Target, a bacterial DUF4440 domain-containing protein: MDDSETPPATEARLLPVLEALAAREPLFHRPEYGATRADFERMTAPDFWEVGASGRRYGRARVLDVLEERFSRPVAEEWETSGFHCRELAAGTYLLTYTLVLGGRTTRRATVWQRDGEEWQALYHQGTVVQDAAGHTA

Starting minibinder: SEEEREHKRAEYIQRKGFELAEEIREKLKKKGKKKGKGKKGKKEKILEELLDKLHSELYEYDNFLGKLEPIEYYIREAEKYLKEL

Co-folded model of the target and the binder:
């Protein structure tokens, strides 16, 4: 039936959280949730940081600087997400994982999200390149 | 295979870019201490700009539609100015 290596099913009680978080992913690619520096400050925790798909670490200040520059000159993007799974780590804190296809590259993504009232803040994001030769971007 | 060679090339370029960015950061930090705060030479400002561009292109490649060629370009430019320090 299903491949045992596929993501597990998200618990039914978490489906509303999954829907809310998936709408915000891929992180920083959703202009309805962020297109200005102020938006990106609002959607990230003060100690947010990430690891890019290459393994390089990026602190919040660097990320905000790059995003501000990038969105001063918007470019069209086409991406696809799939394989979402959401797990509750603690009350109000969730791990969201998924696959991202962007620019012919496939990566696996993880974001730790924290609920802040009716808003959400990313605590941590990580990408990992899928290096399967047979499963490359075709 | 050709795909394996391209992935290894991409990993090499990114690693080289990361390592060079750290080398630049450390050297600029040391030169800032020797000259005192608030005083920067022309070449130090150029290196800071190249470092910012290199970091941005690494981030663009990791998370957006960035390509390897700009990373390679900024590596070469930064190496030229490092030799002049």
């Amino acid at each position: 039936m299903d491949d045992s290596e596929t993501p597990p099913a998200t618990e039914a009680r978490l489906l509303p959280v999954l829907e809310a978080l998936a709408a915000r992913e891929p992180l920083f690619h959703r202009p309805e949730y962020g297109a200005t520096r102020a938006d990106f400050e609002r959607m990230t925790a003060p100690d947010f940081w990430e690891v890019g798909a290459s393994g390089r670490r990026y602190g919040r200040a660097r990320v905000l600087d790059v995003l501000e520059e990038r969105f001063s000159r918007p470019v069209a993007e086409e991406w696809e997400t799939s394989g979402f799974h959401c797990r509750e780590l603690a009350a109000g804190t969730y791990l969201l994982t998924y696959t991202l296809v962007l620019g012919g590259r496939t990566t696996r993504r993880a974001t730790v999200w924290q609920r802040d009232g009716e808003e959400w803040q990313a605590l941590y994001h990580q990408g990992t390149v899928v290096q399967d030769a047979a499963g490359h971007t075709a | 295979s050709e795909e394996e060679r391209e992935h290894k090339r991409a990993e090499y370029i990114q690693r080289k870019g990361f390592e060079l960015a750290e080398e630049i950061r450390e050297k600029l930090k040391k030169k800032g201490k020797k000259k005192g705060k608030g005083k920067k030479g022309k070449k130090e400002k150029i290196l800071e700009e190249l470092l910012d561009k290199l970091h941005s292109e690494l981030y663009e490649y990791d998370n957006f539609l960035g390509k390897l060629e700009p990373i390679e370009y900024y590596i070469r430019e930064a190496e030229k100015y490092l030799k002049e320090l």

All structures and effects on binding are computed rather than measured, and may be mistaken.

## Variant 1

L58->M/Y59->N is expected to reduce affinity. In the starting design, binder L58 rests on target R56, while binder Y59 hydrogen-bonds to target E50 and lies against Y58, V63 and V66. The variant cannot be placed reliably, but asparagine is plausibly too small and polar for this largely hydrophobic patch.

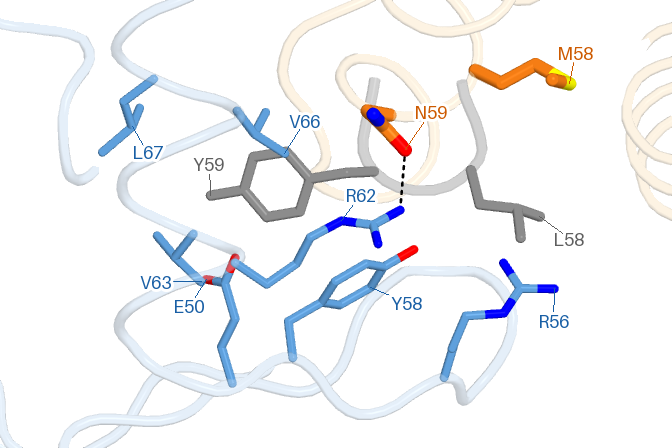
Y59->N/L58->M with target E50, R56, Y58 and V66; old side chains are gray, new ones orange and target residues blue. The close-ups each come from a single predicted structure, whose polar contacts are dashed; some don't hold up in repeat predictions, and the text doesn't count them.

## Variant 2

H55->E/Y59->W gives a better predicted binder and becomes the best design so far. Binder E55 forms a salt bridge with target R62, replacing histidine's hydrogen bonds. Tryptophan keeps the bond to target E50 and extends to F28, H29 and L67. The binder shifts, separating its D52 from target R62. Either the larger ring or the new charge pair could be responsible.

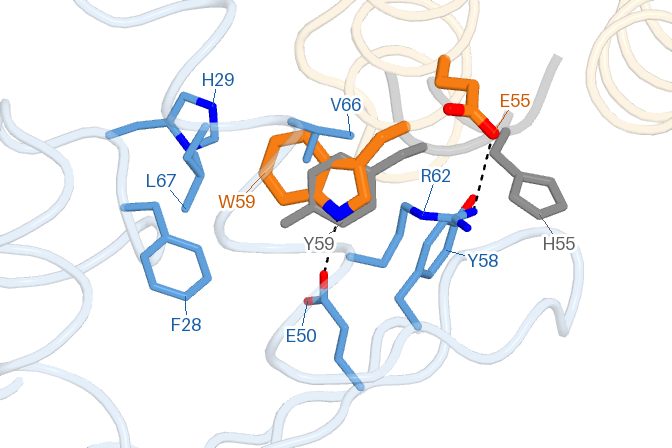
Y59->W/H55->E with target F28, H29, E50, R62 and L67.

## Variant 3

S56->D/L65->K is a large predicted loss. Binder S56 had touched target E69, and binder L65 had nestled among target P26, H29, W79 and L102. No dependable structure results, so repulsion from E69 and a charge in a hydrophobic site are only possible explanations.

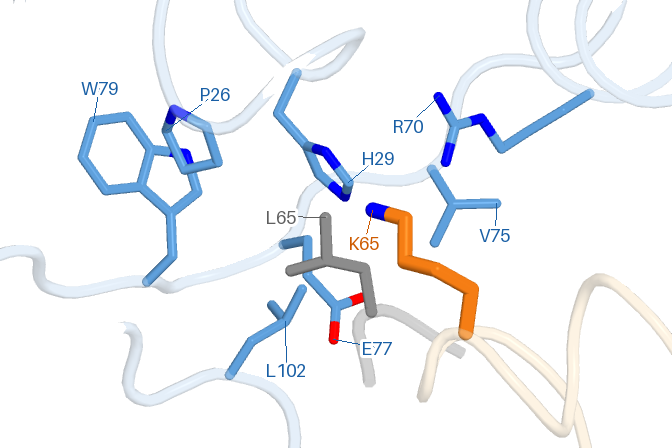
L65->K with target P26, H29, W79 and L102.

## Variant 4

D52->N/F64->E is predicted to be damaging. Asparagine removes a negative charge beside target E69. In the binder's loop, glutamate stays against target R105 and T107 but lacks phenylalanine's contacts with A53 and V129. Binder E60 also loses its hydrogen bond to target H29, and these losses may outweigh any relief from repulsion.

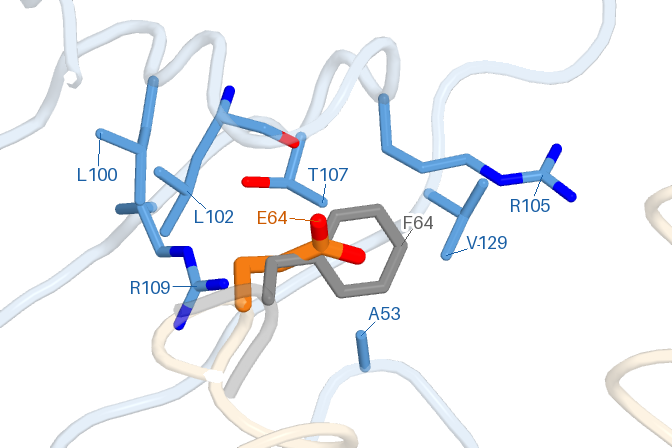
F64->E with target A53, R105, T107 and V129.

## Variant 5

D62->A/F64->L yields a much poorer predicted binder, with no reliable placement. Binder D62 had hydrogen-bonded to the backbone of target A53 and S54 and to the side chains of S54 and Y58. Alanine's side chain cannot do this, a likely cause, although the loss of the ring at binder position 64 may contribute.

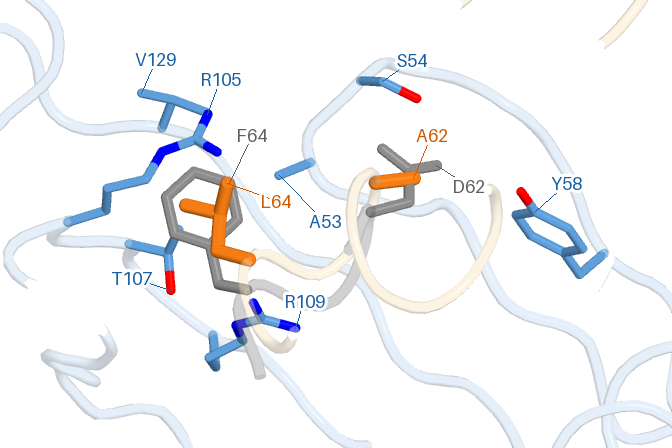
F64->L/D62->A with target A53, S54, Y58 and R105.

## Variant 6

F64->V/G66->H is predicted to be tolerated, but is not carried forward. Valine gives up phenylalanine's packing, while histidine reaches target S54 from a previously uninvolved loop position. The binder moves, and its E55 parts from target R62. The ring at position 64 appears dispensable in this setting.

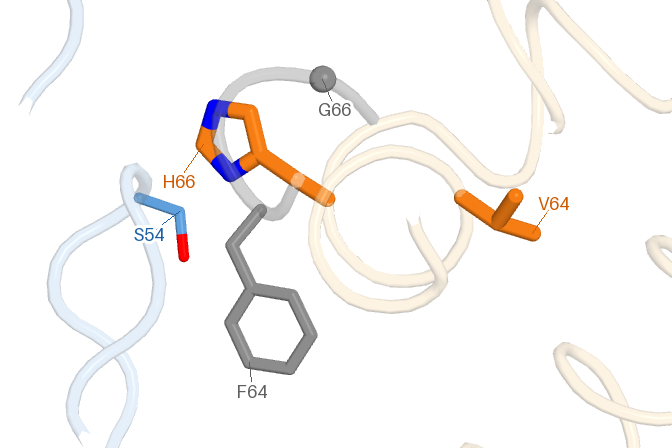
F64->V/G66->H with target S54, the old binder overlaid on the new pose.

## Variant 7

E60->M alone is a predicted loss. Binder E60 had formed a salt bridge with target R70 and a hydrogen bond with H29. The new arrangement is uncertain, but neutral methionine cannot pair with the arginine's charge, suggesting that these polar contacts matter in this background.

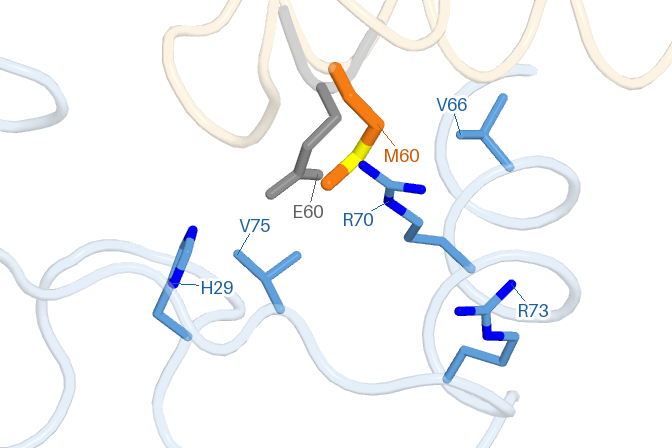
E60->M with target H29 and R70.

## Variant 8

E60->F/L65->K is expected to reduce affinity. Phenylalanine lies against target R70 and E77 without glutamate's salt bridge. Lysine touches target L102 and G103, leaving the P26, H29 and W79 surface that leucine covered. Either change could account for the decline.

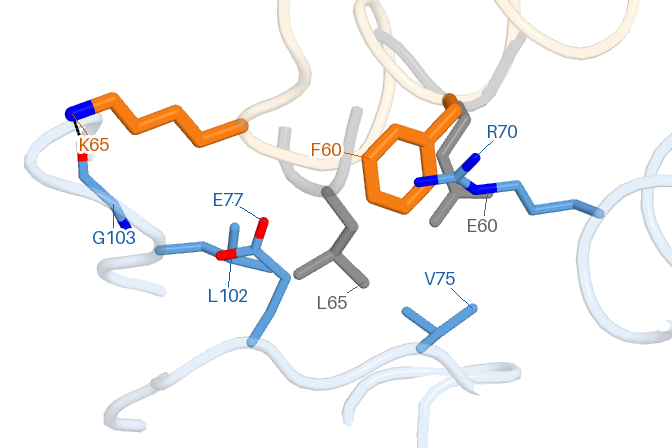
L65->K/E60->F with target R70, E77, L102 and G103, the old binder overlaid on the new pose.

## Variant 9

W59->Y/N63->L is predicted to be advantageous, and both substitutions are kept. Binder N63 had contributed a backbone hydrogen bond to target R109, whereas leucine packs against E50, Y58 and V66. Tyrosine covers less of the target than tryptophan and hydrogen-bonds to R62, which loses its salt bridge with binder E55. Leucine may compensate for the smaller ring.

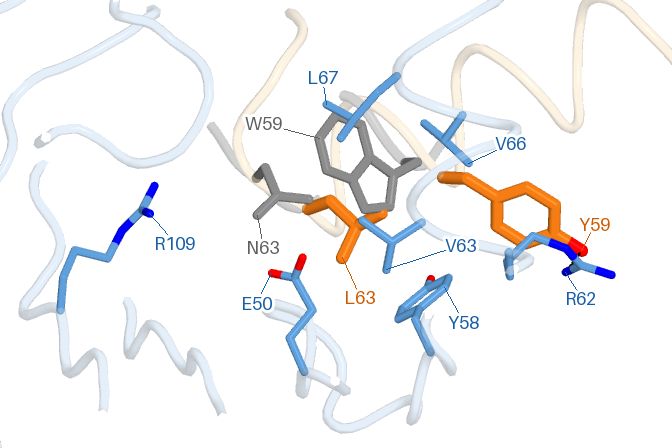
W59->Y/N63->L with target E50, Y58, R62 and V66.

## Variant 10

D52->K is expected to enhance affinity and joins the best design so far. By this stage, D52 in the binder's second helix has no stable partner, while lysine reaches target E69. A positive side chain probably suits this acidic neighbor, although no salt bridge is modelled. Binder L63 also gains contact with target V51.

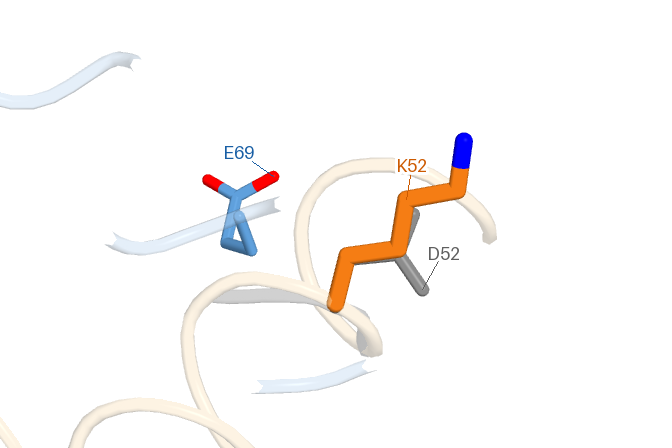
D52->K with target E69, the old binder overlaid on the new pose.

## Variant 11

Y59->W/E60->F/L63->R/F64->G is a predicted gain, and all four are carried forward. Tryptophan retains a hydrogen bond to target E50 and adds packing against F28, L67 and R70. Arginine turns leucine's contact with target E50 into a salt bridge and bonds to the L27 backbone, though it lies near the positive R109.

Binder F60 leans on target R70 and V75 while binder E57 takes over the salt bridge to R70, which may explain why E60 can now be replaced. Glycine only grazes the target and perhaps makes room for the accompanying shift in the binder's position. No single substitution can be credited.

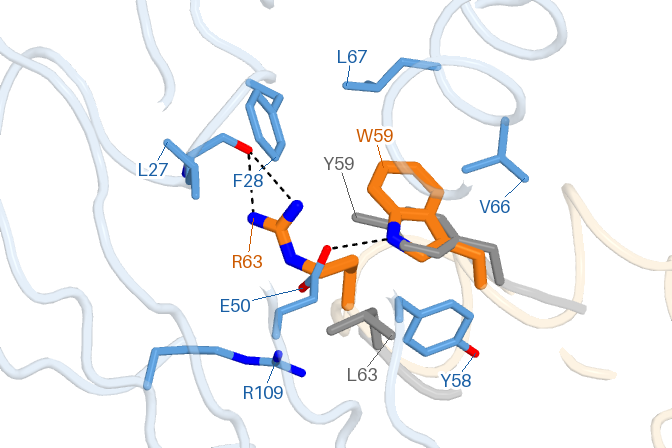
L63->R/Y59->W with target L27, F28, E50, L67 and R109.

## Variant 12

K67->N leaves predicted affinity about the same and is not adopted. Binder K67 forms a salt bridge with target E77 and touches L102, whereas asparagine makes no lasting contact. This loop charge pair seems to contribute little.

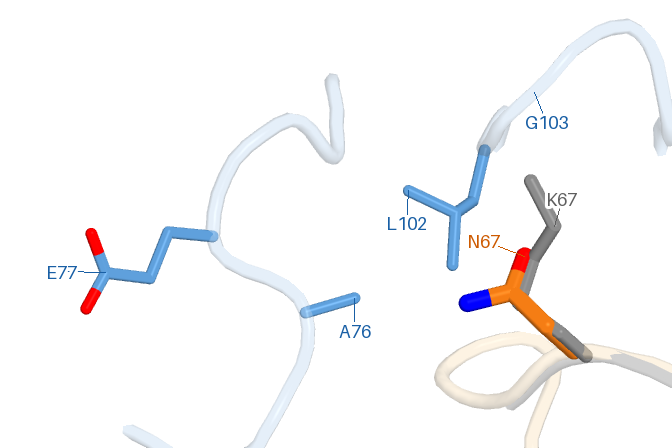
K67->N with target E77 and L102.

## Variant 13

Q14->L/Y61->E is predicted to be severely damaging. Position 14, in the binder's first helix, only brushes the target with either side chain. Binder Y61 packs against and hydrogen-bonds to target R105, and glutamate forms a salt bridge there instead. These contacts do not readily explain so large a loss.

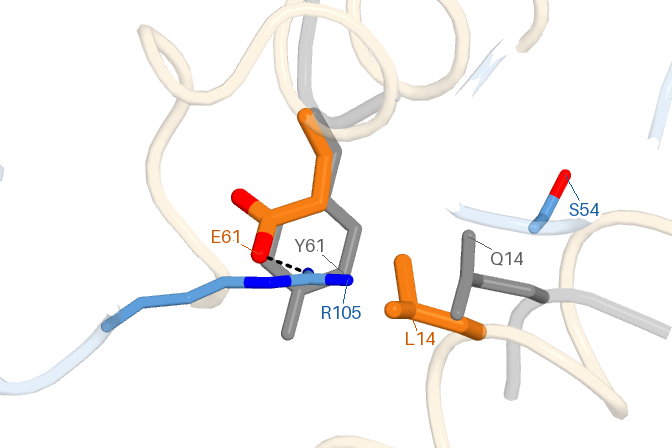
Y61->E/Q14->L with target S54 and R105.

## Variant 14

F60->M/Y61->R is predicted to be neutral, so the best design so far stands. Methionine stays on target R70 and exchanges V75 for H29. Arginine preserves the packing and backbone hydrogen bond with target R105 despite their like charges, suggesting that charge pairing is not the main requirement at binder position 61.

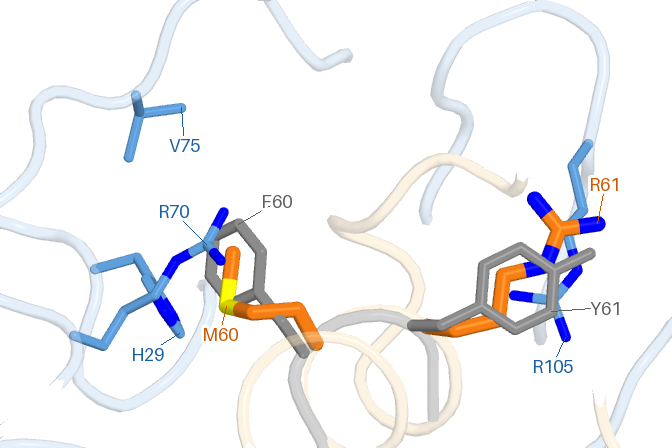
F60->M/Y61->R with target H29, R70, V75 and R105.

## Variant 15

W59->H/G64->Q is expected to reduce affinity sharply. Histidine still bonds to target E50 but lacks tryptophan's reach to F28, L67 and R70. Glutamine adds packing around target T107, while binder D62 loses its backbone bond to target R109. Reduced hydrophobic coverage is a plausible cause, though the loop substitution may share responsibility.

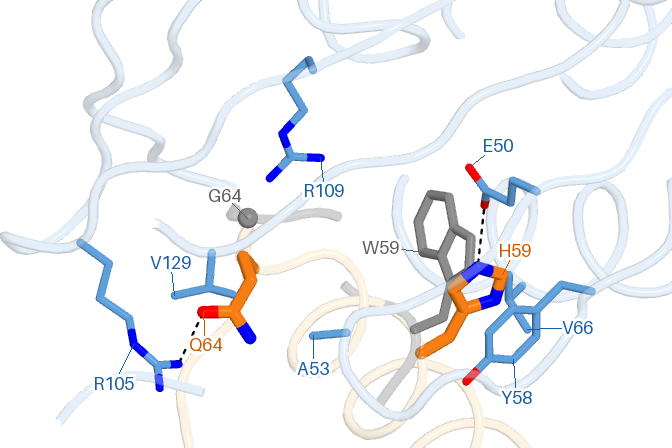
W59->H/G64->Q with target E50, A53, Y58, R105 and R109.

## Variant 16

H7->W/K53->R/W59->M/Y61->D produces a far poorer predicted binder. Methionine lacks the ring's hydrogen bond to target E50 and its packing against F28 and L67. Binder position 53 loses its salt bridge with target E69, and binder position 7 trades target V129 for H136 and T137. Aspartate pairs with target R105, but as in variant 13, that salt bridge does not rescue the combination.

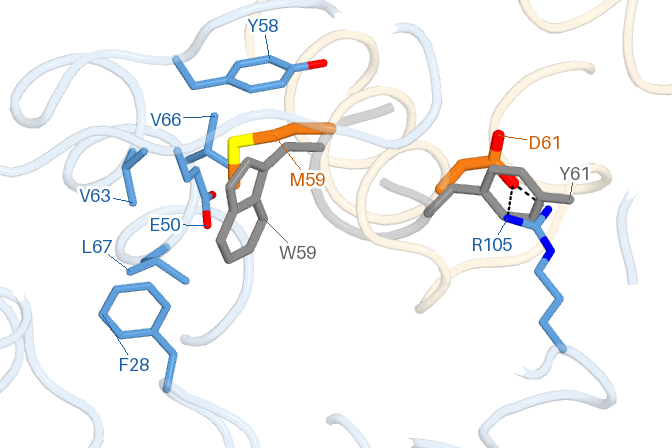
W59->M/Y61->D with target F28, E50, L67 and R105.

## Variant 17

S56->E/D62->W brings a large predicted loss, and no trustworthy pose emerges. Tryptophan probably cannot fit where binder D62 bonds to the target's A53 and S54 loop. Glutamate also replaces a serine that hydrogen-bonded to target R73, and could be repelled by the nearby E69.

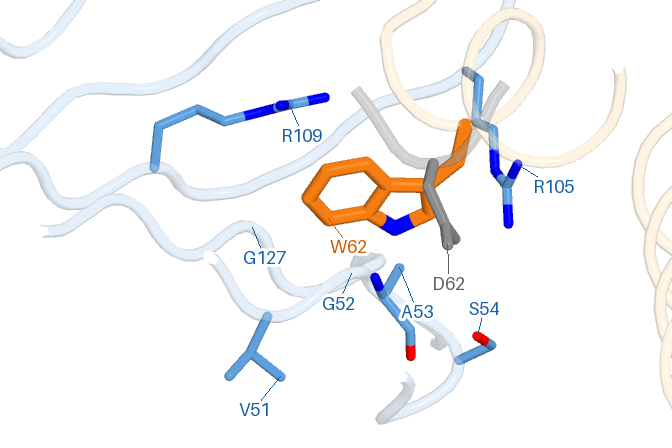
D62->W with target G52, A53, S54 and R109.

## Best design

Variant 11 is the best overall and a far better predicted binder than the start, with a confidently modelled interface. Its net substitutions are D52->K/H55->E/Y59->W/E60->F/N63->R/F64->G.

Final sequence: SEEEREHKRAEYIQRKGFELAEEIREKLKKKGKKKGKGKKGKKEKILEELLKKLESELWFYDRGLGKLEPIEYYIREAEKYLKEL

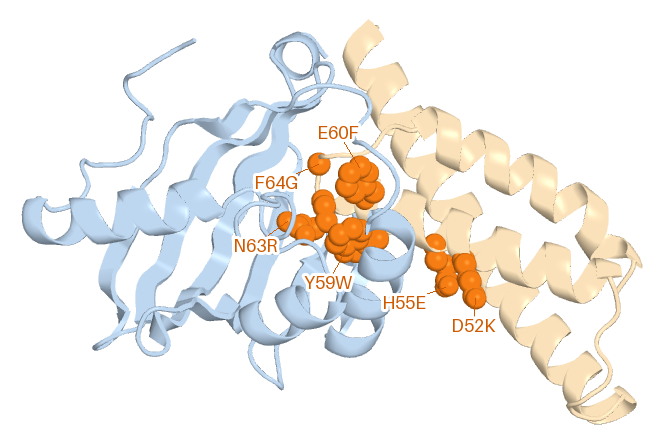
The final complex, with the target pale blue, the binder pale orange and side chains that differ from the start as orange spheres.

## What the predictions favor

The end of the binder's second helix and the following loop carry the interface. The predictions favor tryptophan or tyrosine at 59, against target Y58 and V66, and aspartate at 62, bonded to the target's A53 and S54 loop. They also favor leucine or arginine at 63, facing target E50, and leucine at 65, near target P26 and W79.

Around this core, they favor binder K52, binder E55 opposite target R62, and an acidic partner for target R70 at binder position 57 or 60. Binder position 64 can be small in a suitable background, and 67 need not be charged.

Binder changes to avoid, all judged from combined substitutions, are asparagine, histidine or methionine at 59, replacement of D62, lysine at 65, and acidic side chains at 56, 61 or 64.